The target is a DUF5615 domain-containing protein from Hyphomicrobiales: MNFLLDAGVPISVGRTLQEHNHSVIFYPEVLPEKATDLHVCETALRNDAILVAIDGDMRRIANRFGNNPRFDKLSLLHFGCNEALAAKRLTQAMALIEAEWAFKLEKASRRLWFEVTGQYFKTVR

The starting binder is a nanobody (VHH): QLQLVESGGGLVQAGGSMRLSCAASRNIDNMLLGWHRQAPGKQRELVAKIFFEITEEADSVKGRFTISRDNTKNTVYLQMNSLKVEDTAVYYCAARQGSYSDEYWGQGTQVTVSS

Residues are numbered sequentially along each chain, not by an antibody scheme. The site on the target includes two strands (N2 to L5 and S23 to F26) and nearby helices and loops. It mixes hydrophobic residues, such as I11, I25 and V30, with polar and charged ones, such as Q18, E29 and N47.

All structures and effects on binding here are computed rather than measured, and reflect how a structure prediction model judges the interface. Each trial alters the incumbent, the best design so far. The first incumbent is the starting nanobody, which has no reliably predicted position on the target.

## Trial 1: F52L

F52L, in CDR2, comes out ahead in the prediction. The nanobody now takes up a defined position, with its L52 resting against target N47. The smaller, flexible leucine may fit here more easily than an aromatic ring, although there are no trustworthy earlier contacts for comparison. L52 is carried forward.

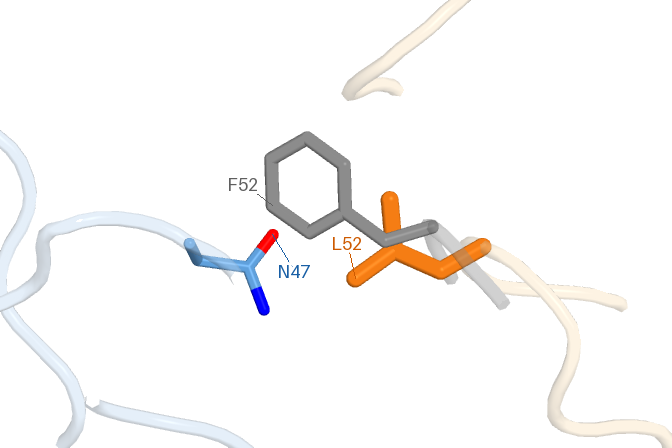
F52L beside target N47, with the old side chain in gray, the new in orange and the target residue in blue. Each close-up shows one of several predicted models, with close polar atoms joined by dashes; some don't hold up in repeat predictions, and the text doesn't count them.

## Trial 2: Y100I

Y100I, in CDR3, is predicted to diminish binding. The incumbent's Y100 lies against target L5, I11, G14, R15 and V24, and its backbone hydrogen-bonds to Q18. The variant cannot be placed with confidence, perhaps because a short, branched side chain cannot span the surface that the ring covers. Y100 stays.

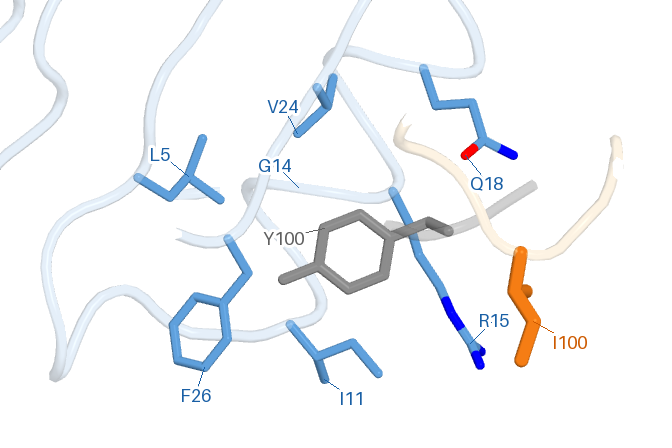
Y100I laid onto the incumbent's pose, near target L5, I11, G14 and R15.

## Trial 3: Y100D

Y100D is a large predicted loss and is discarded. Again, no reliable pose emerges. Aspartate gives up the ring and would bring a charge against target L5 and I11. The cost of stripping water from that charge may explain why it fares worse than isoleucine, even with target R15 nearby.

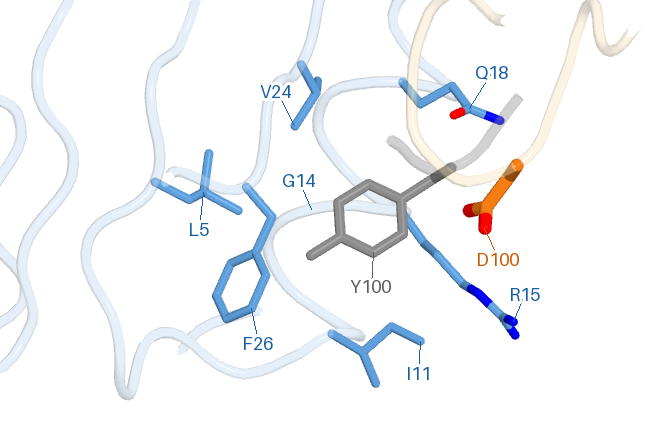
Y100D superimposed on the incumbent's pose, near target L5, I11, R15 and Q18.

## Trial 4: Q97S

The CDR3 substitution Q97S is predicted to be very damaging, so glutamine remains. Q97 only grazes target S23 and I25, yet the serine variant has no dependable placement. Such slight contacts do not explain so large an effect.

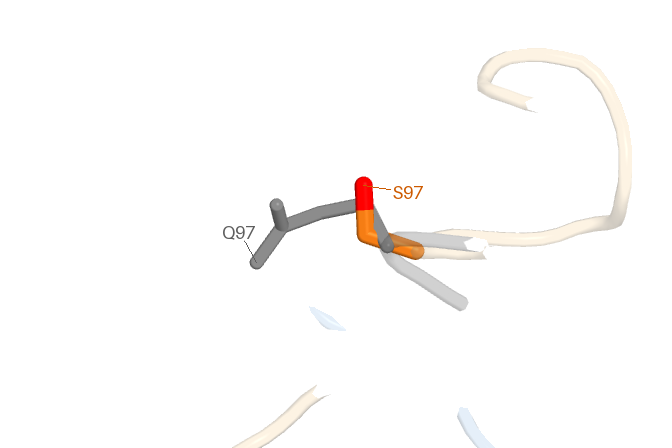
Q97S laid onto the incumbent's pose, with no target residue close enough to draw.

## Trial 5: R96H and Q97N

Together, R96H and Q97N come out behind in the prediction, and neither is kept. In the incumbent's CDR3, R96 forms a salt bridge with target E29, while Q97 brushes the strand. Histidine is shorter than arginine and mostly uncharged, so it is probably a poorer partner for glutamate. However, the variant's pose is uncertain, and the two effects cannot be separated.

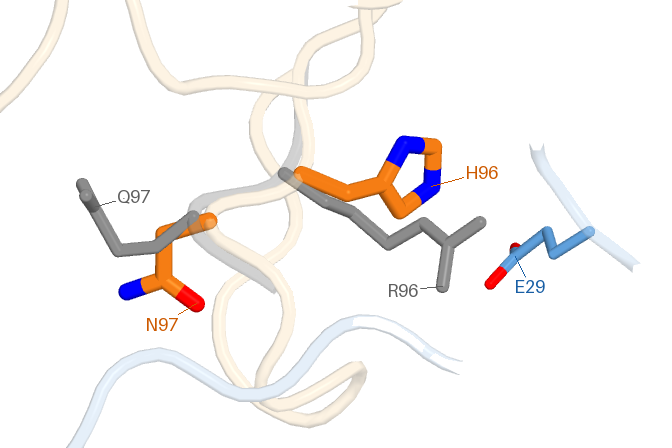
R96H and Q97N overlaid on the incumbent's pose, with target E29.

## Trial 6: G98L

G98L, also in CDR3, is predicted to diminish binding sharply. The glycine sits just within reach of target V24 and I25, and with leucine the model finds no convincing arrangement. A bulky side chain may lack room so close to the strand, or may disturb the shape of the loop. The incumbent stands.

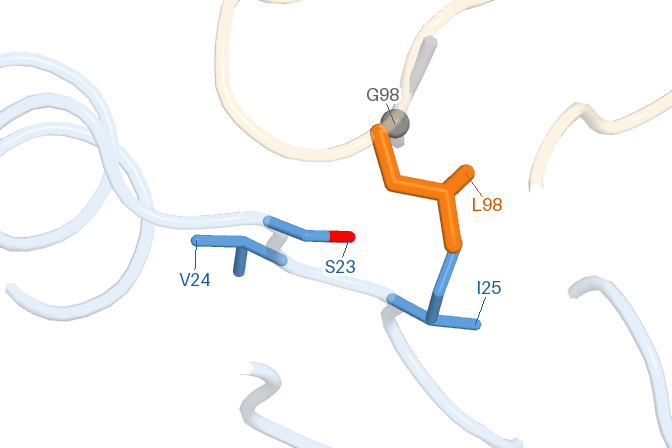
G98L laid onto the incumbent's pose, beside target S23, V24 and I25.

## Trial 7: F51W

F51W, in CDR2, is predicted to boost binding and joins the incumbent. F51 contacts target I25 and V30. Tryptophan keeps both, reaches L4 and adds a hydrogen bond to S23. Its larger ring, with an NH group that phenylalanine lacks, seems suited to a hydrophobic patch with a polar rim.

The surrounding contacts shift too. Binder N30 and E53 gain backbone hydrogen bonds to target S23 and N47, respectively, and binder L52 meets target N2. Meanwhile, binder E53 loses its salt bridge to target R46, and binder L32 and I54 part from target V30 and L31, respectively.

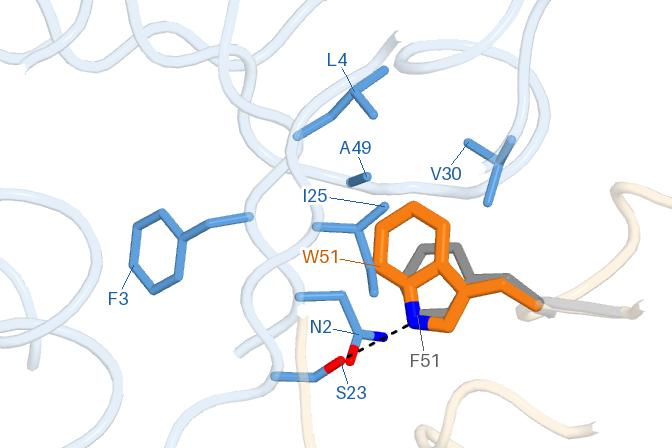
F51W with the old binder laid onto the new pose, near target L4, S23, I25 and V30.

## Trial 8: Y100I with W51 present

On the new incumbent, Y100I is a predicted loss and is dropped. Isoleucine still touches target I11, G14, R15 and Q18 but no longer reaches L5. The backbone hydrogen bonds from binder positions 99 and 100 to target Q18 also disappear. This supports the idea that tyrosine's reach matters.

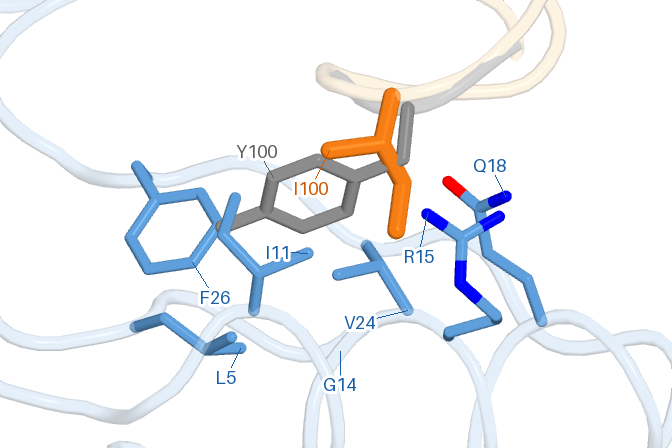
Y100I among target L5, I11, G14, R15 and Q18.

## Trial 9: W51L

W51L falls far behind in the prediction. Tryptophan covers target L4, I25 and V30 and bonds to S23, whereas the leucine variant cannot be positioned reliably. Hydrophobicity alone appears insufficient, and the three residues tried here suggest a preference for a broad aromatic surface. W51 is retained.

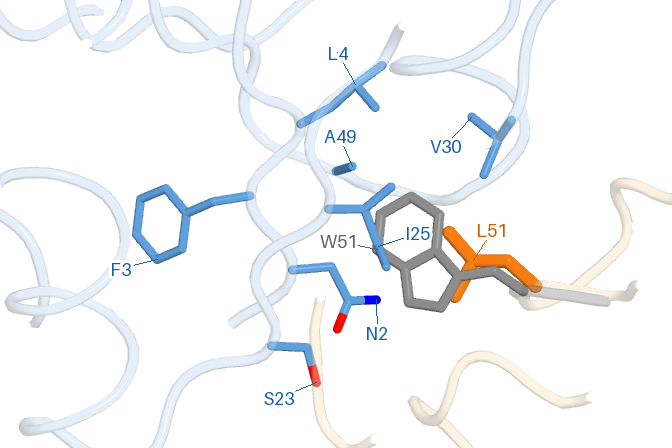
W51L with target L4, S23, I25 and V30.

## Trial 10: Q97D

Q97D is predicted to be harmful and is set aside. Glutamine now skims target H22, S23 and V24, and aspartate skims only the latter two. The shorter side chain or its negative charge could be responsible, but these faint contacts do not settle the matter.

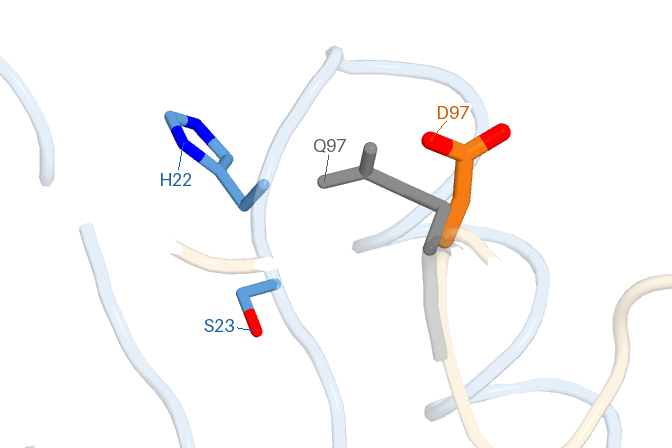
Q97D beside target H22 and S23.

## Trial 11: E56L

E56L, in CDR2, is predicted to be advantageous. The glutamate has no stable contact with the target, while leucine settles against target V30. The likely benefit is extra buried hydrophobic surface on a patch that binder W51 already uses. L56 is carried forward.

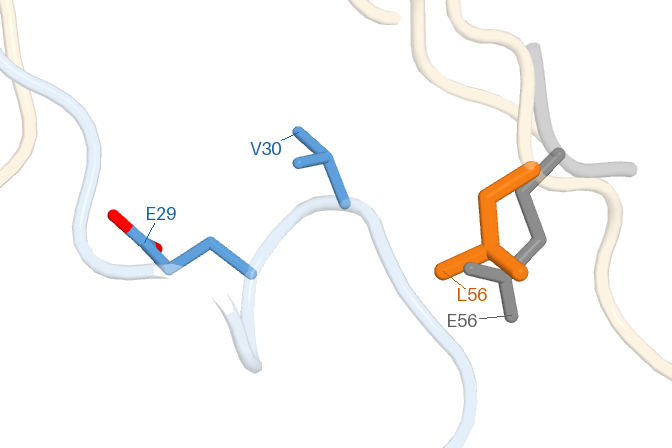
E56L next to target E29 and V30.

## Trial 12: S99G and S101R

Combining S99G and S101R in CDR3 produces a large predicted loss, and both serines stay. Binder S99 pairs backbone to backbone with target V24, and also hydrogen-bonds to Q18, E29 and the backbone of F26. Binder S101 hydrogen-bonds to Q18. Their replacements make only glancing contacts, glycine with target Q18 and V24, and arginine with Q18 and E19.

A few contacts appear elsewhere, but binder W51 loses target V30, and binder Y100 loses target L5 and its bond to Q18. The serines' hydrogen bonds probably hold the loop in register, though neither substitution is tested alone.

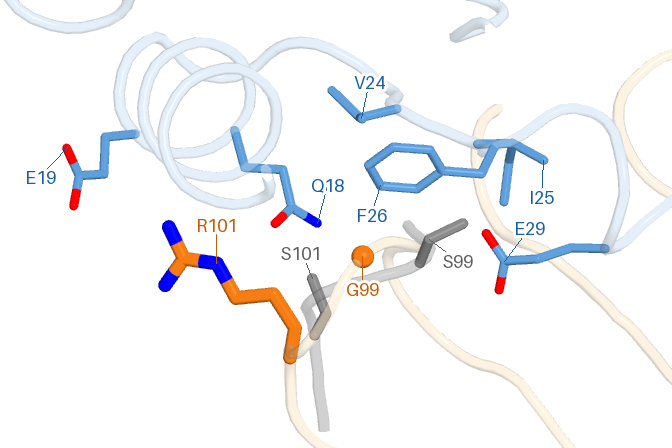
S99G and S101R with target Q18, E19, V24, F26 and E29.

## Trial 13: Q97R

Q97R is predicted to be tolerated but brings no clear gain, so the incumbent is unchanged. Like glutamine, arginine lightly touches target S23 and V24, though it misses H22. Every variant with a shorter residue here has fallen behind, which hints that length matters in a way the target contacts do not reveal.

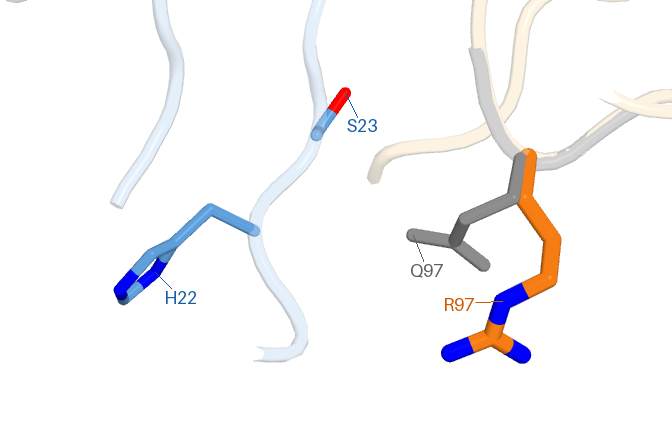
Q97R near target H22 and S23.

## Trial 14: Y100I with W51 and L56 present

Y100I again comes out behind in the prediction and is not adopted. This time isoleucine keeps its backbone bond to target Q18 and touches F26, but it still misses L5. Binder N30 and L56 gain contacts, while W51 loses target V30 and S99 loses its bond to Q18. Both modelled isoleucine poses thus lack the L5 contact and that S99 bond, making these plausible causes.

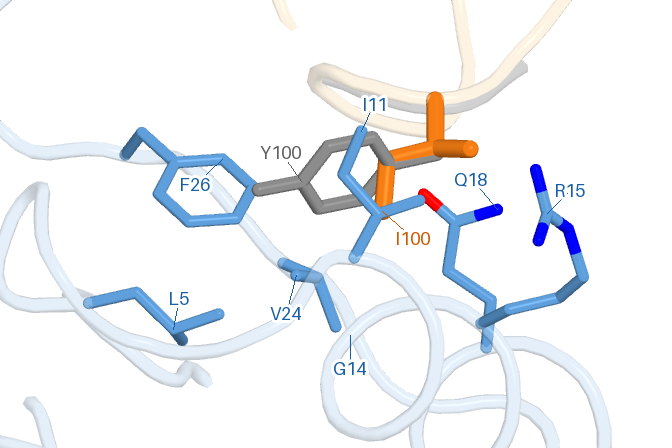
Y100I surrounded by target L5, I11, R15, Q18 and F26.

## Trial 15: L32R

L32R, in CDR1, is predicted to be highly damaging, and leucine stays. Arginine preserves the contact with target I25 and adds a salt bridge to E29, while binder L56 loses target V30. The contacts only partly explain the size of the effect. Burying a charge beside the hydrophobic patch may cost more than the salt bridge returns.

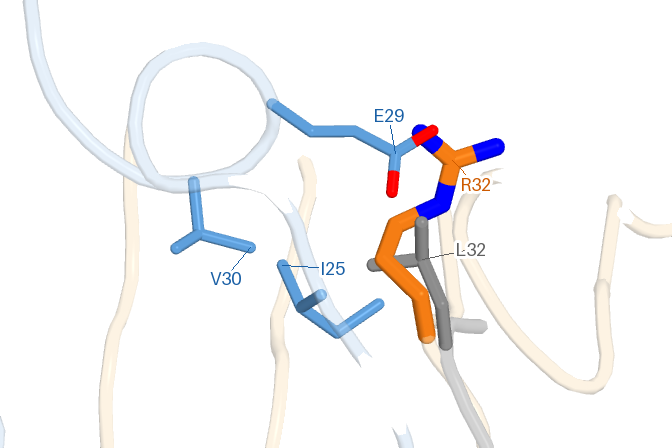
L32R with target I25, E29 and V30.

## Trial 16: I54T and G98S

I54T in CDR2 and G98S in CDR3 together give a predicted gain, and both are kept. I54 lies against target V30, T43 and N47. Threonine gives up V30, retains T43 and hydrogen-bonds to N47, offering a polar partner in a similarly branched shape. Where G98 makes only marginal contact, serine fits against target Q18 and V24 and hydrogen-bonds to the backbone of H22 and V24. Unlike leucine, it seems small enough for this space.

Elsewhere, binder N30, W51 and L56 gain packing with target S23, A49 and P32, respectively, while binder S99 and Y100 lose their contacts with target Q18. Either substitution, or both, could account for the outcome.

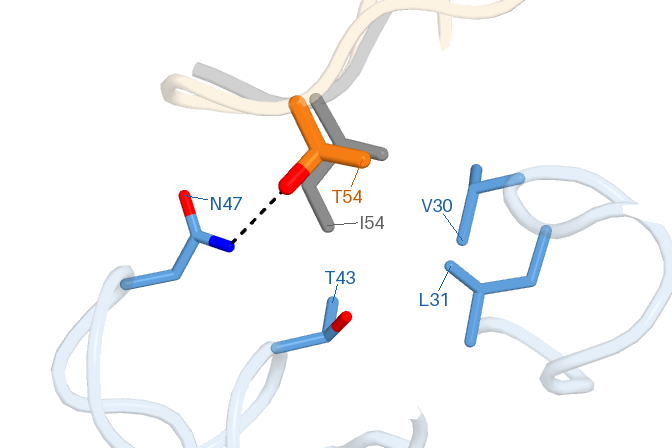
I54T among target V30, L31, T43 and N47.

## Trial 17: T54N

T54N is predicted to diminish binding, so T54 remains. Asparagine keeps the contact with target T43 but exchanges the hydrogen bond to N47 for bonds to R46 and the backbone of V30. Additional hydrogen bonds need not help, because each replaces a bond to water. Threonine's shape or its link to N47 may suit this spot better.

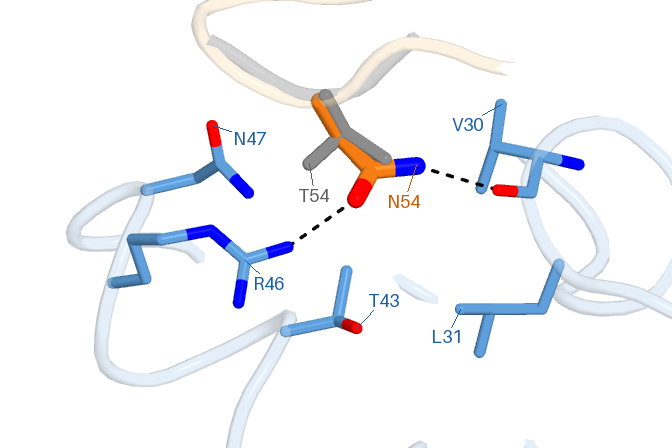
T54N with target V30, T43, R46 and N47.

## The resulting design

The best design overall is that of trial 16, which carries F51W, F52L, I54T, E56L and G98S. It comes out far ahead of the start in the prediction and has a confidently modelled interface.

Its sequence is: QLQLVESGGGLVQAGGSMRLSCAASRNIDNMLLGWHRQAPGKQRELVAKIWLETTLEADSVKGRFTISRDNTKNTVYLQMNSLKVEDTAVYYCAARQSSYSDEYWGQGTQVTVSS

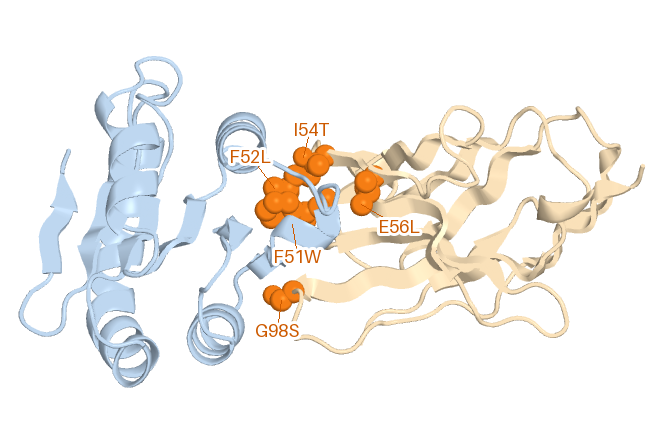
The whole complex, with the target in pale blue, the binder in pale orange and the side chains that differ from the start as orange spheres.

## What this target wants from a binder

The predictions favor two large aromatic anchors. Binder W51 covers the patch around target L4, I25, V30 and A49 and hydrogen-bonds to S23. Binder Y100 spans target L5, I11, G14 and R15. Leucines suit the positions around the first anchor, with binder L32 on target I25, L52 on N2 and N47, and L56 on V30, L31 and P32.

Small hydroxyl-bearing residues supply much of the favored polar network. Binder S98 and S99 bond to the target backbone between H22 and F26, S101 to target Q18, and T54 to target N47, although the gain from S98 and T54 is seen only as a pair. Binder K49 and R96 form salt bridges with target E29, but neither is tested alone. At binder position 97, a long polar side chain, glutamine or arginine, fares best.

The predictions argue against replacing either anchor with a smaller, nonaromatic residue, and especially against aspartate at binder position 100. They also disfavor arginine at 32, asparagine at 54, short side chains at 97, a bulky leucine at 98, and replacing S99 and S101 together. A new salt bridge or hydrogen bond does not by itself ensure a predicted gain, and must be weighed against the contacts it displaces.